A threonine on the exposed face of a short helix sits at the heart of this site, with acidic side chains to either side and a more hydrophobic patch nearby. The target is a RapZ C-terminal domain-containing protein from a Saprospiraceae bacterium, and the binder is a nanobody. Every structure here is modelled, and every effect on binding comes from calculation rather than experiment.

Target: MSDTGLKILVRSFSYKKRTLIDDTGHGIGFVFDMRAVDNPGRIEHMKVLSGQTAEVKTYLEDKTKMPSFLEHVKGLIDITVTNFLERGFSNLTINFGCTGGQHRSVYAAEWMNGYLVATYGVEVELVHLEKETWVRE

Starting nanobody: QVQLAETGGGLVQPGGARTLSCAASESIGLIFAMGWYRQAPGKPRELVAEIVYKGRTDYGDSLKGRFTISRDNAANTVNLQMNNLAPEDTALYYCNAFVDLGKEFEDYWGQGTQVTVSS

Here is the predicted structure of the unmutated complex.
């Protein structure tokens, strides 16, 4: 159900490929730097995969600090979303960045989208800003 | 180190079905993922389907629903069920095992098995 009036924009991006812009007019919002999490793109097999794929998801969940990082992100986001819902705020933007904008930031953005929809039932727009330039070969 | 034996290729009529099987030899590390890739003449190799050691799966674009990957742990085998085959599915199909050796990951490939869908 999305009758709360709160709309959340969740984006993945590359620190090397772009500077974020304020697409809502309500500020850039949160920016989480996912470069602290081990980079699956250093593994040749995974370079051509994205954070949407089974292998990259499982690697990030089982072999990196991604779960621990997202647990802390969740804590901050819960405070903000709960407050915004109580006060009737209309927009929140959450950005996840990594070097390539393909693995870690994509995984985190997908995770956040699923979490927000399942927990709060809010309207979420998910955008992978670098998708057209992901390494595919 | 890891030997992969593919079976199940051959000629099939349009709309037909076929099961490919890949048996892996004993591995010295965790087989992180097993799956199938294909390559048609003049085209790059592409993912068909894969299954990660915890059971999560992924499929090439537009193949989910027609193609199903499954794992037989007792036989150390992965199977690819292909339904409603069309001429564009004609390719050499390769089994892949992606193995976690601890300090590094390594890919192993089968020799490939040809699937040909008559036009």
């Amino acid at each position: 159900m999305s009758d709360t009036g709160l709309k959340i924009l969740v984006r993945s991006f590359s620190y090397k490929k772009r500077t974020l812009i304020d697409d809502t007019g309500h500020g850039i919002g949160f920016v989480f730097d996912m470069r602290a999490v081990d980079n699956p793109g250093r593994i040749e097999h995974m370079k051509v995969l994205s954070g949407q794929t089974a292998e990259v998801k499982t690697y990030l969940e089982d072999k990196t600090k991604m779960p621990s990082f997202l647990e802390h992100v969740k804590g901050l986001i819960d405070i903000t979303v709960t407050n915004f819902l109580e006060r009737g705020f209309s927009n929140l933007t959450i950005n996840f960045g990594c070097t390539g904008g393909q693995h870690r930031s994509v995984y985190a953005a997908e995770w956040m989208n699923g979490y927000l929809v399942a927990t709060y039932g809010v309207e979420v727009e998910l955008v992978h800003l670098e998708k057209e330039t992901w390494v595919r070969e | 180190q890891v030997q992969l034996a593919e079976t199940g290729g051959g000629l099939v009529q349009p709309g037909g079905a076929r099961t490919l099987s890949c048996a892996a030899s004993e591995s010295i590390g965790l087989i992180f993922a097993m799956g199938w890739y294909r390559q048609a003449p003049g085209k790059p190799r592409e993912l068909v389907a894969e299954i990660v050691y915890k059971g999560r799966t992924d499929y090439g674009d537009s193949l989910k629903g027609r193609f199903t990957i499954s794992r037989d742990n007792a036989a150390n085998t992965v199977n690819l069920q292909m339904n409603n085959l069309a001429p564009e599915d004609t390719a050499l199909y390769y089994c892949n095992a992606f193995v976690d050796l601890g300090k590094e990951f390594e890919d192993y490939w089968g020799q490939g098995t040809q699937v040909t869908v008559s036009s």

Numbering is sequential along each chain, not by an antibody scheme. Mutations are always in the binder, and target residues are marked as such.

The central threonine is target T58, on a helix that also carries A54, E55, K57, Y59, E61, D62 and K63. At the start, binder CDR2 lies along this helix, F32 of CDR1 rests against it, and CDR3 reaches the patch formed by target I43, H45 and M46. The starting nanobody is the initial running best.

## Candidate 1

Changing V to T at position 52, R to Y at 56, F to W at 98 and E to K at 106 is predicted to strengthen binding. T52 keeps valine's shape and contacts but adds a hydrogen bond to target T58. Y56 trades arginine's salt bridge with target E61 for a hydrogen bond and lays its ring along A54, K57, T58 and E61, though arginine's bond to T58 goes. W98 extends to target E55, while K106 makes no lasting contact. The closer fit to the helix may explain the gain, but no mutation is isolated. All four carry forward into the new running best.

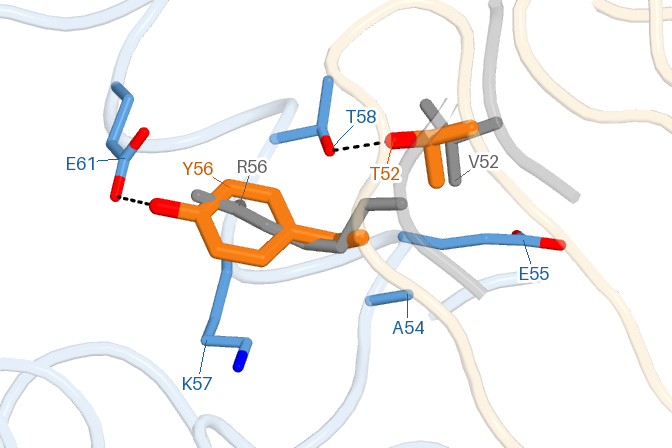
R to Y at 56 and V to T at 52 beside target A54, T58 and E61, with old side chains gray, new ones orange and target residues blue. Only one of the repeated predictions is pictured each time, with dashes for its possible hydrogen bonds; the description keeps to bonds found in a majority of the models.

## Candidate 2

F to M at position 32, Y to F at 53, Y to D at 56 and T to L at 57 bring a large predicted loss. No reliable complex emerges, so explanations rest on the old contacts. F53 lacks the hydroxyl that bonds to target D62, and D56 would put negative charge beside target E61. The running best stands.

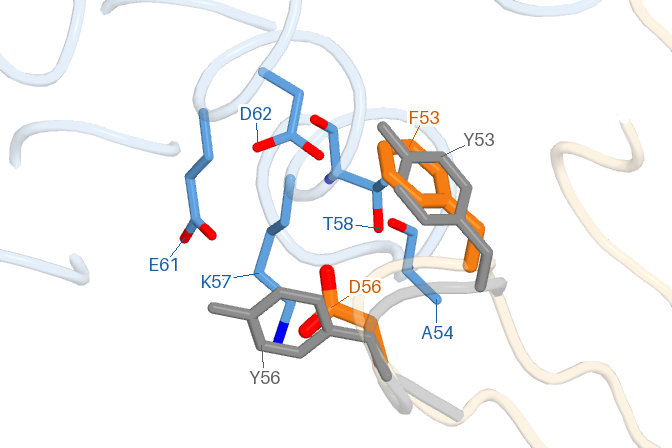
Y to D at 56 and Y to F at 53, overlaid on the earlier pose near target T58, E61 and D62.

## Candidate 3

With F to D at position 32, K to H at 54 and D to N at 58, the nanobody is a far poorer predicted binder. Its placement becomes uncertain. Aspartate is an unlikely substitute for a ring nestled against target M46, E55, T58 and Y59, and mostly neutral histidine probably cannot replace lysine's salt bridges to target E61 and D62. Nothing is kept.

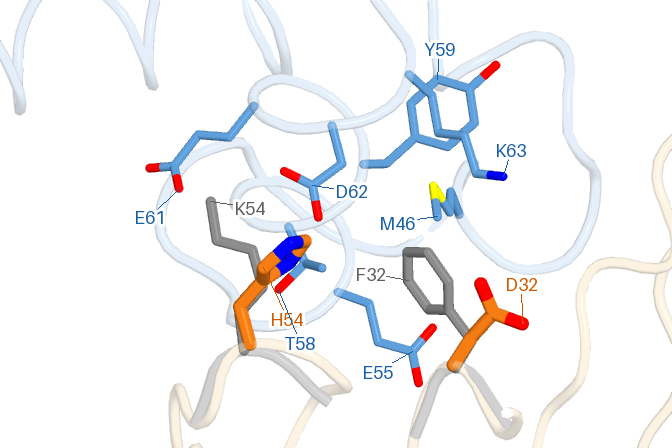
K to H at 54 and F to D at 32, overlaid on the earlier pose near target Y59, E61 and D62.

## Candidate 4

T to D at position 52, Y to R at 56 and W to F at 98 leave predicted binding about level. D52 still hydrogen-bonds to target T58 but loses touch with A54 and E55. R56 covers less helix while regaining its bond to target T58 and salt bridge with E61, and F98 reaches the same residues as tryptophan. The trades seem to cancel, and the running best stays.

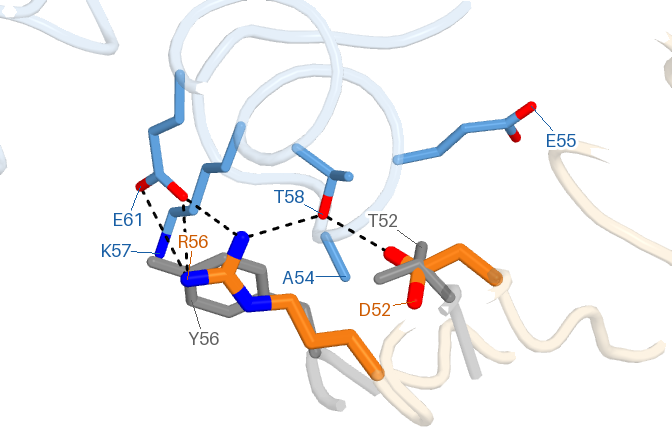
Y to R at 56 and T to D at 52 beside target A54, T58 and E61.

## Candidate 5

A large predicted loss follows T to S at position 52, Y to R at 56, W to F at 98 and G to P at 102. The model finds no dependable docking. Candidate 4 tolerates R56 and F98, which casts suspicion on the others: serine lacks threonine's methyl group, and proline may distort CDR3 even though G102 has no stable target contact. The candidate is dropped.

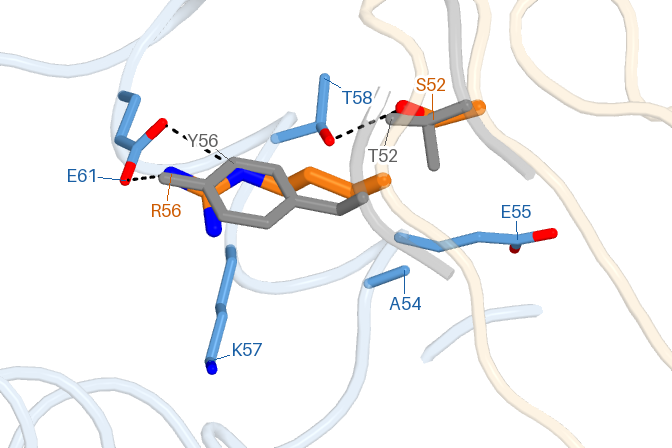
Y to R at 56 and T to S at 52 near target A54, T58 and E61.

## Candidate 6

Together, T to R at position 52, K to S at 54, D to F at 58 and F to W at 105 are predicted to weaken binding greatly. The binding mode is unresolved. Arginine probably crowds the space threonine fills against the helix, S54 gives up lysine's salt bridges, and F58 cannot copy aspartate's hydrogen bond to the backbone of target A54. None carries forward.

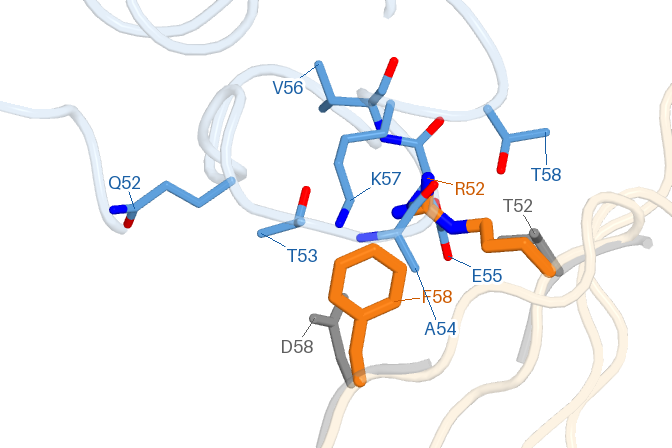
T to R at 52 and D to F at 58, overlaid on the earlier pose near target T53, A54 and T58.

## Candidate 7

T to S at position 57, D to V at 100 and K to R at 103 make a better predicted binder. Position 57 only grazes target A54 either way, 103 has no persistent contact, and V100 forfeits the salt bridge with target K63. Binder K54 also loses its bridge to target E61. Meanwhile, binder F105 settles onto target I43, H45 and M46 as W98 withdraws from I43 and M46. This CDR3 shift may help, but the mutated residues' own contacts do not explain the gain. This becomes the running best.

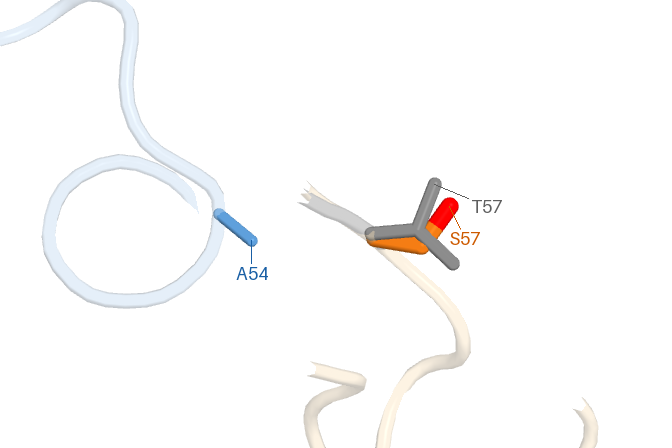
T to S at 57 beside target A54.

## Candidate 8

Predicted binding weakens sharply with T to V at position 52, S to T at 57, W to F at 98 and R to K at 103. No trustworthy arrangement is found. Valine cannot hydrogen-bond to target T58, but all four residues occur in the starting nanobody, so that explanation is incomplete. The running best is unchanged.

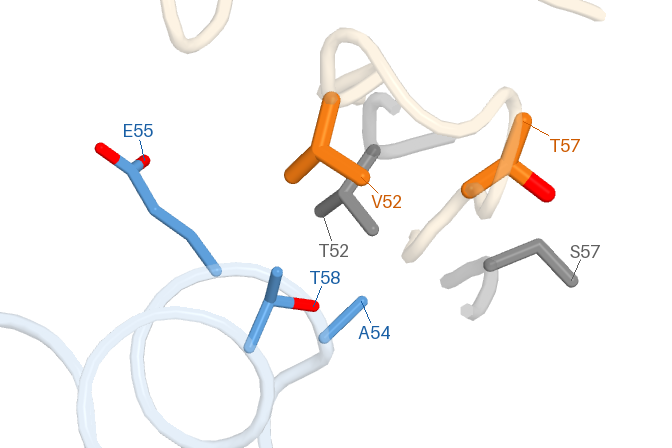
T to V at 52 and S to T at 57 near target A54, E55 and T58.

## Candidate 9

V to D at position 100 and D to E at 107 yield a predicted gain. D100 restores the salt bridge with target K63, while neither residue at 107 holds a contact. Binder K54 recovers its bridge to target E61, and F105 adds target Y59. Better charge pairing is a plausible cause, although E107 could contribute indirectly. Both mutations join the running best.

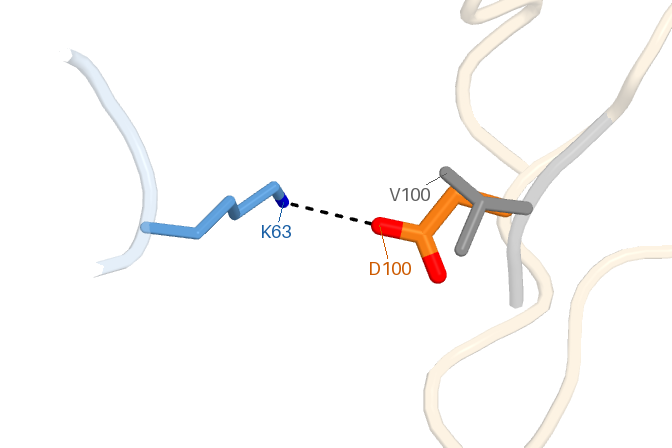
V to D at 100 beside target K63.

## Candidate 10

The combination of Y to R at position 56, W to F at 98 and E to D at 107 is a much poorer predicted binder. It has no well-defined position on the target. The rings of Y56 along the helix and W98 against target H45 may be missed, yet candidate 4 does without both, so context appears to matter. These mutations are discarded.

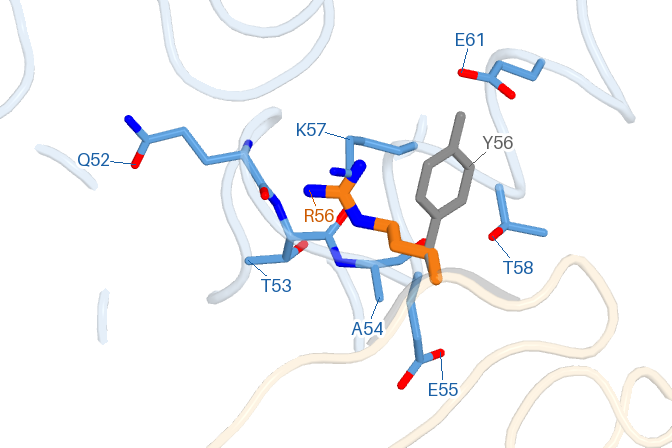
Y to R at 56, overlaid on the earlier pose near target K57, T58 and E61.

## Candidate 11

F to W at position 32 and S to G at 57 are predicted to weaken binding severely. The complex cannot be modelled with confidence. Tryptophan may be too bulky for phenylalanine's place among target M46, E55, T58 and Y59, and glycine may loosen CDR2. The running best remains.

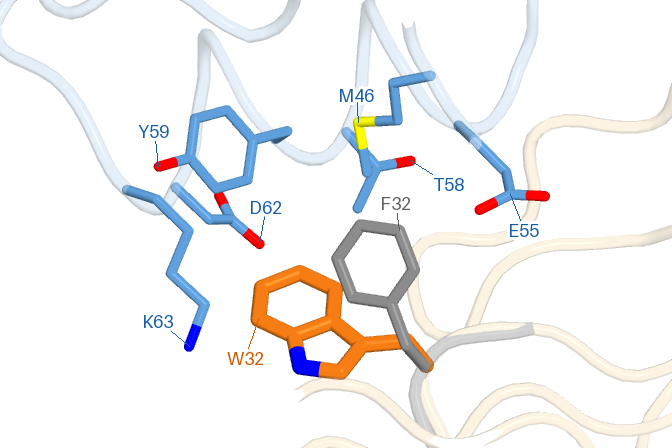
F to W at 32, overlaid on the earlier pose near target M46, T58 and Y59.

## Candidate 12

For F to L at position 32, T to N at 52, Y to F at 53 and S to L at 57, the result is a large predicted loss. Docking is uncertain. Leucine at 32 remains hydrophobic but lacks a flat ring, N52 changes the shape facing target T58, and F53 again removes the bond to target D62. Any could be responsible, and none is retained.

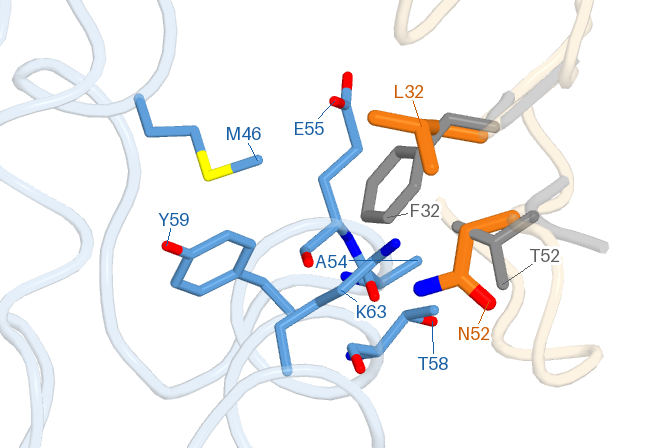
T to N at 52 and F to L at 32, overlaid on the earlier pose near target E55, T58 and Y59.

## Candidate 13

A to Y at position 33 and D to H at 58 give a far poorer predicted binder. No convincing complex forms. Alanine already touches target E55, likely leaving little room for tyrosine, and histidine may not reproduce aspartate's bond to the backbone of target A54. Both are set aside.

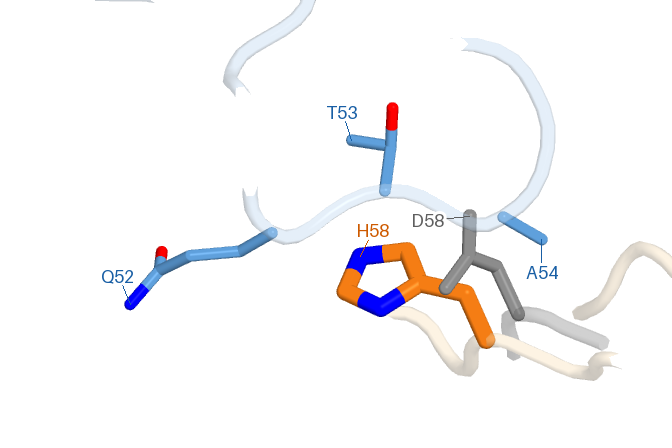
D to H at 58 near target Q52, T53 and A54.

## Candidate 14

Changing T to V at position 52, S to T at 57, W to F at 98 and E to D at 107 produces a steep predicted loss. Here the complex is interpretable. F98 spreads over target I43, H45 and M46, and D107 hydrogen-bonds to H45. However, V52 loses the bond to target T58, and binder Y53, K54 and Y56 lose close contact with target D62, E61 and K57, respectively. New CDR3 contacts apparently cannot offset a looser CDR2. The running best holds.

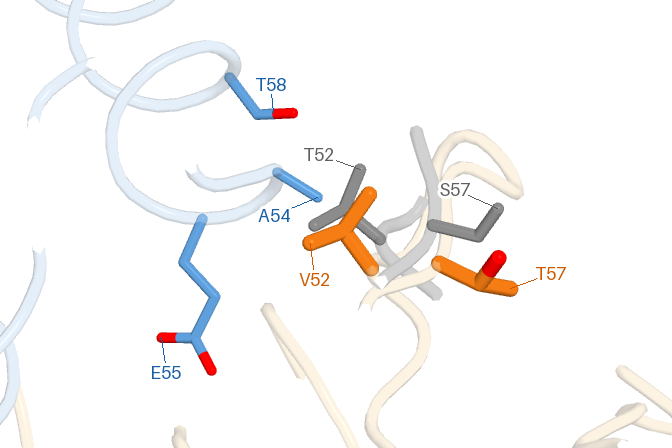
T to V at 52 and S to T at 57 beside target A54, E55 and T58.

## Candidate 15

Y to E at position 53, D to E at 58 and W to S at 98 are predicted to weaken binding markedly. The fit is left undetermined. E53 would face target D62 with a like charge, E58 may overshoot the backbone of target A54, and S98 removes the ring against target H45. The candidate is not kept.

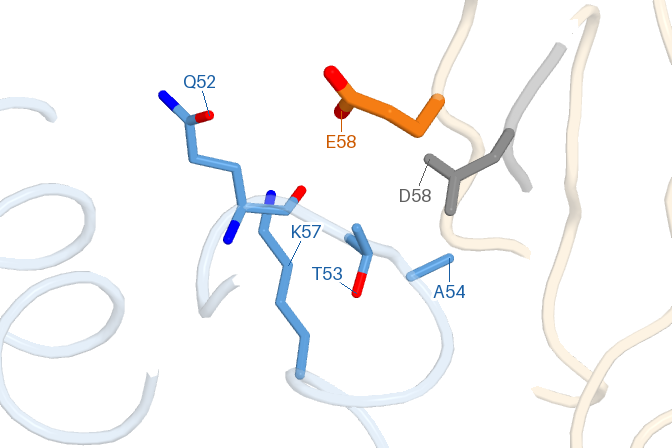
D to E at 58 near target T53, A54 and K57.

## Candidate 16

A heavy predicted loss accompanies L to M at position 30, Y to N at 56 and F to L at 105. No credible placement results. L30 only brushes target K63, so the other mutations are likelier causes: both shrink rings with broad contacts, Y56 on the helix and F105 on target I43, H45, M46 and Y59. The running best is unaffected.

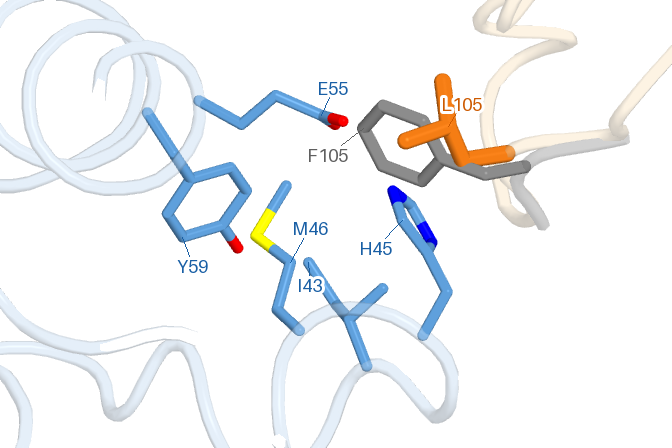
F to L at 105, overlaid on the earlier pose near target I43, H45, M46 and Y59.

## Candidate 17

With Y to H at position 53 and F to H at 105, predicted binding weakens greatly. The model again cannot settle on a complex. Histidine keeps a ring, but it may fall short of target D62 from position 53 and be too polar for the hydrophobic patch at 105. Neither mutation is adopted.

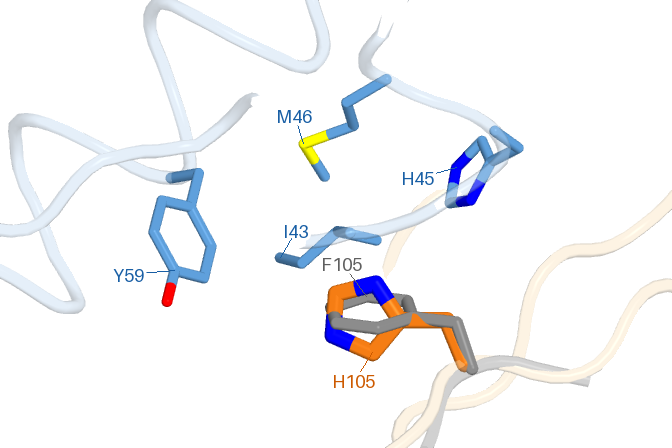
F to H at 105, overlaid on the earlier pose near target I43, H45, M46 and Y59.

## What the target wants

Candidate 9 is the overall best, a far better predicted binder than the start, with a confidently modelled interface.

Final nanobody: QVQLAETGGGLVQPGGARTLSCAASESIGLIFAMGWYRQAPGKPRELVAEITYKGYSDYGDSLKGRFTISRDNAANTVNLQMNNLAPEDTALYYCNAWVDLGREFKEYWGQGTQVTVSS

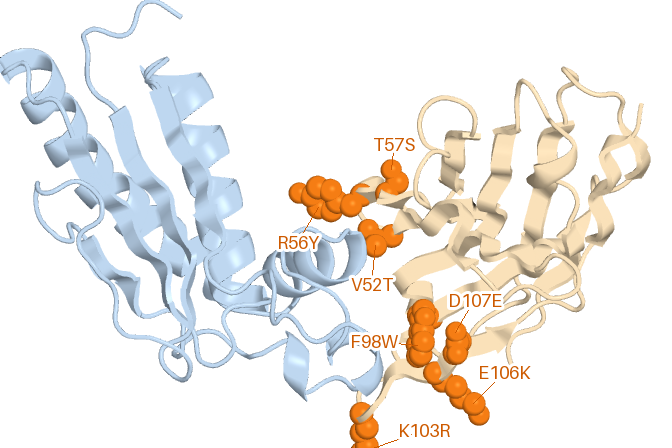
The final complex, with the target pale blue, the binder pale orange and side chains that differ from the start as orange spheres.

Because mutations come in groups, preferences at single positions remain inferences. Along the helix, the predictions favor a compact hydrogen-bonding residue at binder position 52 facing target T58, with threonine in the best designs. They favor tyrosines at 53 and 56, which combine broad contact with bonds to target D62 and E61, although arginine at 56 can serve in some settings. Charges pair up around them: binder K54 with target E61 and D62, and binder D100 with target K63. Binder D58 caps the start of the helix at the backbone of target A54.

On the more hydrophobic side, the predictions favor phenylalanine at binder positions 32 and 105, covering target M46 and Y59 and, for 105, I43 and H45, with an aromatic residue at 98 beside H45. They argue against bulk at 33 or 52, acids at 53 or 56, removing the positive charge at 54, and resizing or adding polarity to the rings at 32 and 105.